A leucine on a helix, set in a run of acidic residues, was the most distinctive feature of this site on the DUF4325 domain-containing protein from Bacillales. A tyrosine and a second leucine followed along the helix, and a threonine-rich loop lay alongside.

Target sequence: MKISVKKVIDSNIAVSASKGELLFKEVSNALLQNDYVELDFSEITDLTTAFLNVAIGHLYKNFSSEELNEKLKLLNLDELDMYLVTQVIQRVKKNEEEEEEFKQLIKEVLDDGESSSY

The binder was an antibody Fv, with its heavy chain (HC) and light chain (LC) each numbered sequentially. Residues without a chain label belong to the target.

Starting Fv: VH: QVQLQESGPGLVKPSQTLSLTCSFSGFSLSDEVSAVGWIRQPSGKGLEWLAHILGNDKKYYNPSLKSRLTISKDTSKNQVSLKITSVTAADTAVYFCAHINVEFRRYDYWGQGTLVTVSS VL: DIQMTQSTSSLSASVGDRVTITCRASQSISSNLNWYQQKPGKAVKLLIYYASSLASGVPSRFSGSGSGTDYTLTISSLQQEDFATYFCQQRKSLPYTFGQGTKLEIK

A model of the two together, with the target as the first chain:
């Protein structure tokens, strides 16, 4: 399934989180239908981390990295765009690792407390 | 305010290596939205893009000079360096470094330039 | 590589004149075009990006237009400080290439 980013956000300018939400919903719906998705960034002139955090970064909260690597492709990005996307994805993955480490720490504290004698 | 300043040797002999340094302030290559590029201008000629470097150390070179160019960064010193090996008279130019706004894809701030002459 | 051509290398004008500088790409660049101003001994200044968007701090007498392969920079009423060399640059694809420049001189 090929999705035109310009058509979904109705603009050449991908700078706002609200425009990012439009793309996020379209991509999420396609992935939930078990489709392979190609996002086409043709004619996008401005691309910000504010947009990408929502449109791409939030996908990692709902889908595994393995699913996204298999089912999601980004097309027609230049070297500067790819840099921004890479930074967004790396930040999301780092935050997820830190959240899991924190959750594991809290679980260990709670389990240890429950094992204490009455 | 974003400021960039080039420094270089002024005069280089043919076949030697030309080394340039760009020192900047007002942004950091760690900010995820900045890059630094090098552009040159031979006397009486147009501008020629040479290279740029991103915060994640990804590097891009002009194919016409690719084997002779090396770009590097020192993020903690706010510096970017360019080396050009095996120089000839054709490398005589004013050399500029410039800030690249990654999100809006433009050279929004330039240094004043430094002249390098390749002469025997 | 995409070649950028500024067919006029030098242009003479007087203060108050309307001036148009042209730039042509060897293939369509889809408005991926910037304009820069260069004065001797000064840092190069960005004027226009994405063919028609005015950079921060640039006077409104500067404007850009065009599409496809043909682009123009217009100065609606020339001021003394506008005498300089003007370059276009394509950013459609690497290597990013520049026009040869158009020098705007006092008549």
């Amino acid at each position: 399934m090929k999705i035109s980013v310009k058509k979904v956000i109705d603009s050449n300018i991908a700078v706002s989180a609200s425009k990012g939400e439009l793309l996020f919903k379209e991509v999420s719906n396609a992935l939930l239908q078990n489709d392979y998705v190609e996002l086409d960034f043709s004619e996008i002139t401005d691309l910000t981390t504010a947009f990408l955090n929502v449109a791409i970064g939030h996908l990692y909260k709902n889908f595994s990295s393995e699913e996204l690597n298999e089912k999601l492709k980004l097309l027609n990005l230049d070297e500067l765009d790819m840099y921004l996307v890479t930074q967004v994805i790396q930040r999301v993955k780092k935050n997820e690792e830190e959240e899991e480490e924190f959750k594991q720490l809290i679980k260990e504290v709670l389990d240890d407390g429950e094992s204490s004698s009455y | 305010q974003v400021q960039l300043q080039e420094s270089g040797p002024g005069l280089v002999k043919p076949s030697q290596t030309l080394s340039l340094t760009c020192s900047f302030s007002g942004f950091s290559l760690s900010d995820e939205v900045s890059a630094v590029g090098w552009i040159r201008q031979p006397s009486g000629k147009g501008l020629e893009w040479l290279a740029h470097i991103l915060g994640n150390d990804k590097k891009y070179y002009n194919p016409s000079l690719k084997s002779r160019l090396t770009i590097s960064k020192d993020t903690s010193k706010n510096q970017v360096s360019l080396k050009i090996t095996s120089v000839t008279a054709a490398d005589t130019a004013v050399y500029f470094c410039a800030h690249i706004n990654v999100e809006f894809r433009r050279y929004d701030y330039w240094g004043q330039g430094t002249l390098v002459t390749v002469s025997s | 590589d995409i070649q950028m051509t500024q067919s006029t290398s030098s242009l003479s004008a007087s203060v108050g004149d309307r001036v148009t500088i042209t730039c042509r790409a060897s293939q369509s660049i889809s408005s991926n075009l910037n304009w820069y101003q260069q004065k001797p001994g000064k840092a190069v200044k960005l004027l226009i990006y994405y063919a028609s968007s005015l950079a921060s701090g640039v006077p409104s007498r500067f404007s850009g237009s065009g599409s496809g392969t043909d682009y123009t920079l217009t100065i609606s009423s020339l001021q003394q400080e506008d005498f300089a060399t003007y370059f276009c640059q394509q950013r459609k694809s690497l290597p990013y290439t520049f026009g040869q420049g158009t020098k705007l001189e006092i008549k």

All structures and outcomes here were predictions, with no affinity measurement behind them.

At the start, CDR-H3 occupied the middle of the site. HC Val102 lay against Leu80 and Leu84, HC Glu103 hydrogen-bonded to the backbone of Leu47 and Thr49, and HC Arg105 formed salt bridges with Asp78 and Asp81. Each round mutated the best design so far, the incumbent, and was compared with it.

## Round 1: LC 96

LC Y96F was predicted to boost binding and became the incumbent. In CDR-L3, the tyrosine had hydrogen-bonded to Glu79, whereas the phenylalanine, lacking the hydroxyl, settled against Leu80. The pose shifted too: HC His52 left Glu79, while HC Asn56 and the HC Glu32 backbone gained hydrogen bonds to Tyr83. A nonpolar ring suits a leucine, though the rearrangement may have supplied part of the gain.

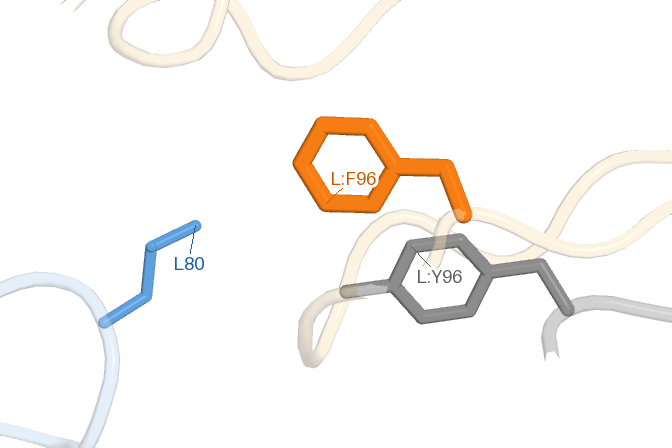
LC Y96F beside Leu80, with the old binder laid onto the new pose, the old side chain gray, the new one orange and the target blue. Throughout, dashed lines are the polar contacts of just the one model drawn; the discussion ignores those that don't recur across predictions.

## Round 2: HC 56 and 105, LC 96

With HC N56Q/R105K and LC F96D, computed binding went down sharply. HC Asn56 had hydrogen-bonded to Tyr83, HC Arg105 had paired with Asp78 and Asp81, and LC Phe96 had covered Leu80. The variant could not be placed reliably. A plausible cause was the aspartate, which replaced a hydrophobic ring with negative charge near an acidic patch.

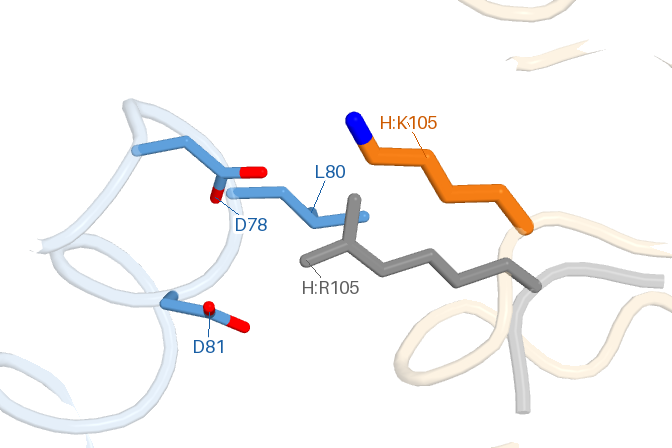
HC R105K near Asp78, Leu80 and Asp81, with the variant laid onto the earlier pose.

## Round 3: HC 33, 36 and 107

HC V33A/V36A/Y107F scored far below the incumbent, and its binding mode was uncertain. HC Val33 in CDR-H1 had only grazed Thr49 and Leu84, and the other two residues had made no lasting contact, so the interface did not explain the loss. The smaller side chains may have loosened the support of the loops.

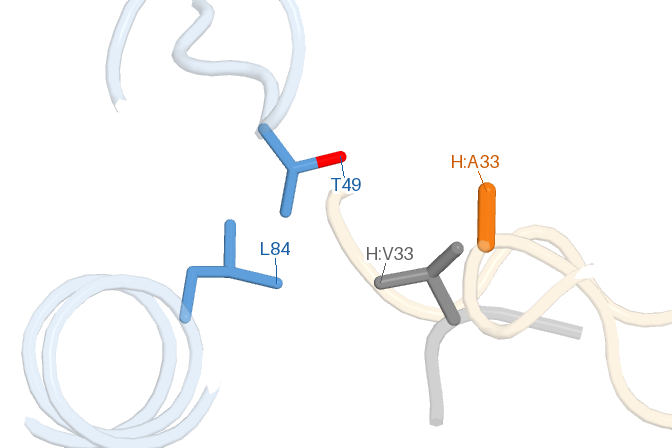
HC V33A near Thr49 and Leu84, with the variant superposed on the earlier pose.

## Round 4: HC 60, LC 32

Predicted affinity increased with HC Y60S and LC N32Q, and both were kept. Neither old residue had engaged the target steadily in the incumbent. Now HC Ser60 in CDR-H2 hydrogen-bonded to Glu79, and the longer LC Gln32 in CDR-L1 reached Thr45, which LC Tyr50 left. HC Leu54 also came against Leu80 and Tyr83, and the HC Gly55 backbone replaced HC Asn56 in bonding to Tyr83. A small hydroxyl suits a carboxylate, but either mutation could have produced the gain.

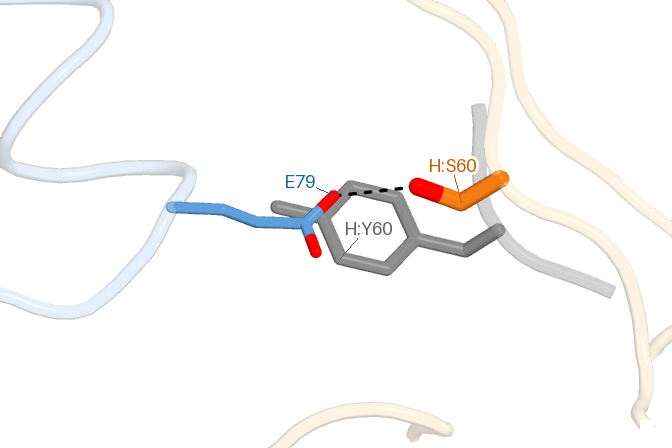
HC Y60S beside Glu79, with the old binder laid onto the new pose.

## Round 5: HC 32, 54 and 56

HC E32D/L54F/N56D was predicted to diminish binding greatly, and no dependable complex emerged. HC Glu32 in CDR-H1 had rested on Gln87 and formed a salt bridge with Arg91, while HC Leu54 and HC Asn56 had lain against Tyr83. A shorter acid might have fallen short of Arg91, or the ring might have crowded the helix; this round could not separate the effects.

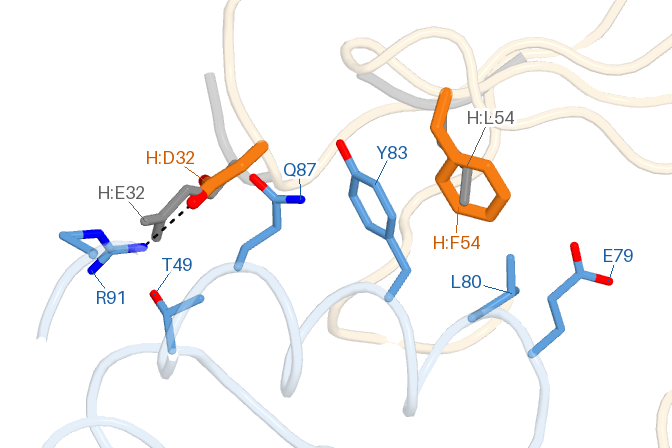
HC E32D/L54F with Leu80, Tyr83, Gln87 and Arg91.

## Round 6: HC 102, LC 91

Computed binding went far down with HC V102Y and LC R91K, leaving the pose unresolved. HC Val102 had fitted against Leu80 and Leu84, where a tyrosine was perhaps too large. LC Arg91 in CDR-L3 had by now bonded to both the Thr45 backbone and Asp46. Lysine keeps the charge but lacks the broad guanidinium group that can serve such partners together, so either change could have been costly.

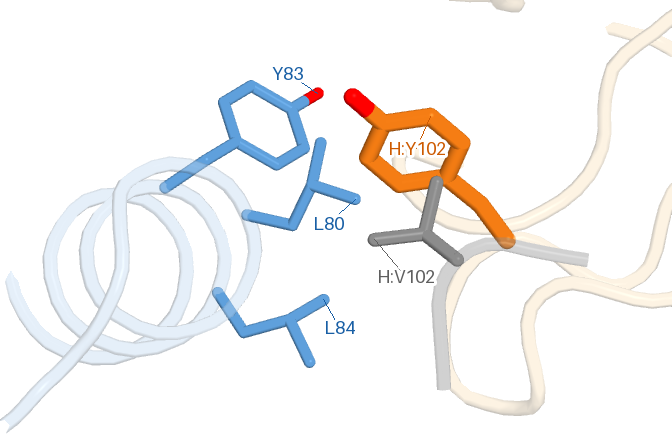
HC V102Y with Leu80, Tyr83 and Leu84.

## Round 7: HC 104, LC 91

HC F104K with LC R91H scored far below the incumbent. HC Phe104 in CDR-H3 had leaned on Thr48, and LC Arg91 had held Thr45 and Asp46. Neither replacement kept a stable contact, histidine being shorter than arginine and mostly uncharged. Losing this hold on the target loop probably explained the drop.

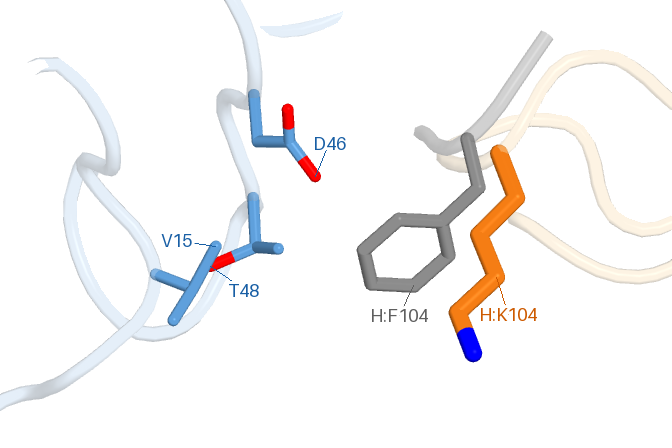
HC F104K with Val15, Asp46 and Thr48.

## Round 8: HC 56, LC 32

Predicted affinity decreased with HC N56D and LC Q32H. HC Asp56 hydrogen-bonded to Tyr83, which the asparagine had simply rested against, but LC His32 gave up Thr45 and only brushed Asp78. The bonds from HC Gly55 to Tyr83 and HC Ser60 to Glu79 disappeared, and HC Leu54 left Leu80. Much of the round 4 arrangement was thus undone, which seemingly outweighed the new bond.

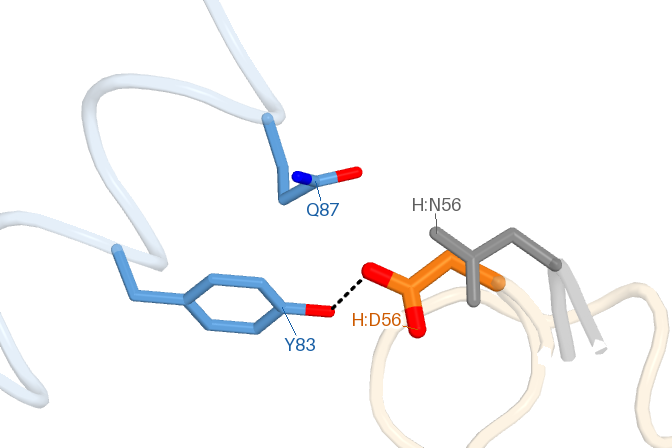
HC N56D near Tyr83 and Gln87, with the old binder laid onto the new pose.

## Round 9: HC 56, 100 and 105

HC N56D/I100L/R105K scored above the incumbent and replaced it. HC Asp56 stayed against Tyr83, and HC Lys105 preserved the arginine's salt bridges to Asp78 and Asp81 and its contact with Leu80. HC Leu100 in CDR-H3 just reached Leu80, where the isoleucine had no longer made steady contact. Such small differences did not explain the gain. The result did make HC R105K and HC N56D less likely causes of the losses in earlier rounds.

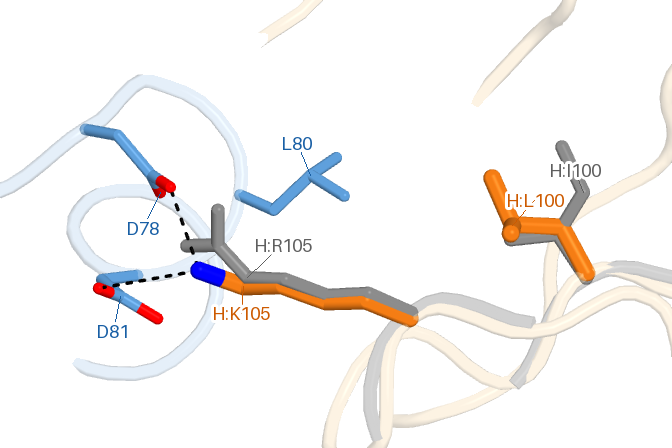
HC I100L/R105K with Asp78, Leu80 and Asp81.

## Round 10: HC 58 and 103

HC K58D/E103N brought a large decrease in predicted affinity, with no trustworthy pose. HC Lys58 in CDR-H2 had lain against Glu79, which an aspartate would be expected to repel. HC Glu103 had stretched across Thr48 and Leu84 to hydrogen-bond with both the backbone and side chain of Thr49. A shorter, neutral asparagine probably could not do the same.

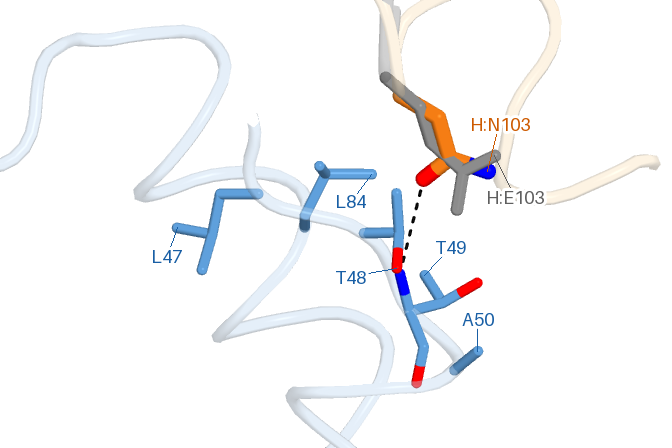
HC E103N with Thr48, Thr49, Leu84 and their neighbors.

## Round 11: HC 58 and 103 again

Computed binding went steeply down with HC K58G/E103L, and the complex again could not be modelled with confidence. Glycine removed the side chain beside Glu79, and leucine offered no polar group to Thr49. Since neither added an acidic group, direct repulsion from HC position 58 could not account for both rounds. Loss of the HC Glu103 hydrogen bonds fitted both, but so did loss of HC Lys58.

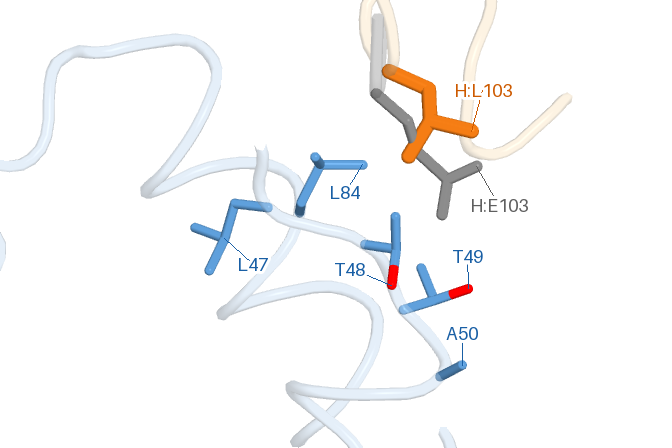
HC E103L with Thr48, Thr49, Leu84 and their neighbors.

## Round 12: HC 54, LC 96

HC L54F with LC F96Y was predicted to diminish binding. HC Phe54 kept the leucine's contacts with Leu80 and Tyr83 and added Glu79, and HC Asp56 gained a bond to Gln87. However, HC Gly55 lost Tyr83, HC Lys58 lost Glu79, and LC Tyr96 only skimmed Leu80. The poorer cover of Leu80 agreed with round 1, although the bulkier ring in CDR-H2 may also have contributed.

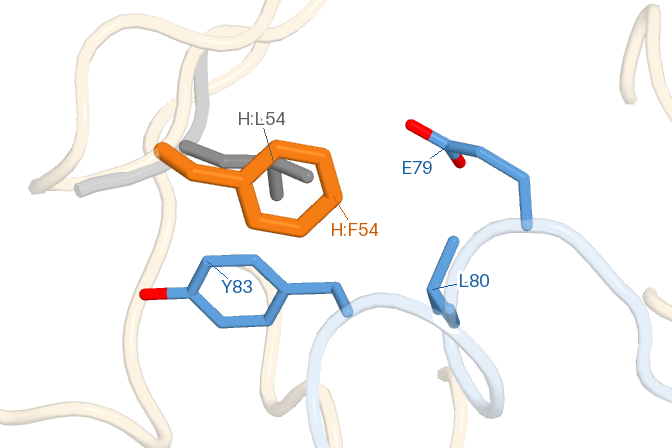
HC L54F with Glu79, Leu80 and Tyr83.

## Round 13: HC 55

HC G55P scored about level with the incumbent and was not adopted. The glycine's backbone hydrogen bond to Tyr83 gave way to packing by the proline ring, while the HC Glu32 backbone picked up a bond to the same tyrosine. The exchanges apparently balanced out.

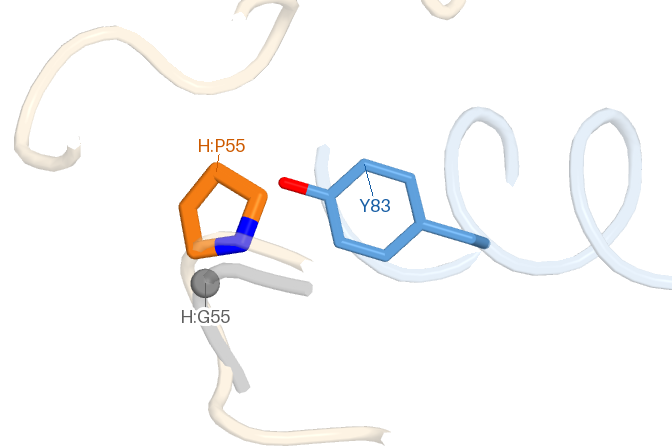
HC G55P beside Tyr83.

## Round 14: HC 104

Predicted affinity decreased greatly with HC F104T. The phenylalanine had rested on Thr48, whereas the threonine found no steady partner, and new contacts from HC Glu32 to Thr49 and Tyr83 did not compensate. This single mutation tied the loss to one position. Together with round 7, it suggested that a large hydrophobic surface was needed against the target loop.

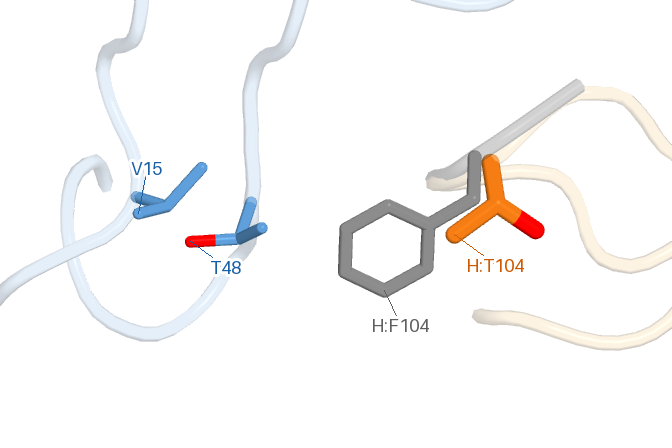
HC F104T with Val15 and Thr48.

## The final design and the site's preferences

The round 9 design was the best overall and scored far above the start. It carried HC N56D/Y60S/I100L/R105K and LC N32Q/Y96F.

Final Fv: VH: QVQLQESGPGLVKPSQTLSLTCSFSGFSLSDEVSAVGWIRQPSGKGLEWLAHILGDDKKSYNPSLKSRLTISKDTSKNQVSLKITSVTAADTAVYFCAHLNVEFKRYDYWGQGTLVTVSS VL: DIQMTQSTSSLSASVGDRVTITCRASQSISSQLNWYQQKPGKAVKLLIYYASSLASGVPSRFSGSGSGTDYTLTISSLQQEDFATYFCQQRKSLPFTFGQGTKLEIK

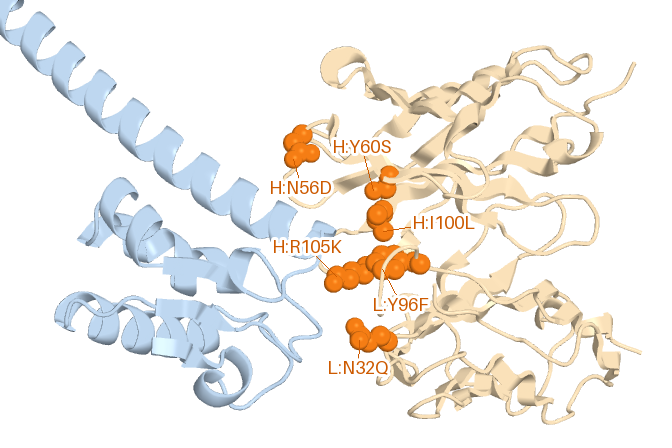
The final complex, with the target pale blue, the binder pale orange and the side chains that differ from the start as orange spheres.

The predictions favored nonpolar cover for Leu80, Tyr83 and Leu84, shared among a compact HC Val102, an aliphatic HC Leu54 and a hydroxyl-free ring at LC 96. Around this core they favored complementary polar groups: a positive residue at HC 105 for Asp78 and Asp81, HC Lys58 and HC Ser60 for Glu79, and HC Glu32 for target Arg91. From Thr45 to Thr49, the preferred partners were LC Gln32, LC Arg91, a long acid at HC 103 and an aromatic ring at HC 104.

The clearest preferences, each isolated by a single mutation, were for phenylalanine over tyrosine at LC 96 and over threonine at HC 104, while HC 55 accepted either glycine or proline. With less certainty, the predictions argued against acids at LC 96 or HC 58, extra bulk at HC 54 or HC 102, trimming the CDR-H1 valines, and replacing HC Glu32, HC Glu103 or LC Arg91.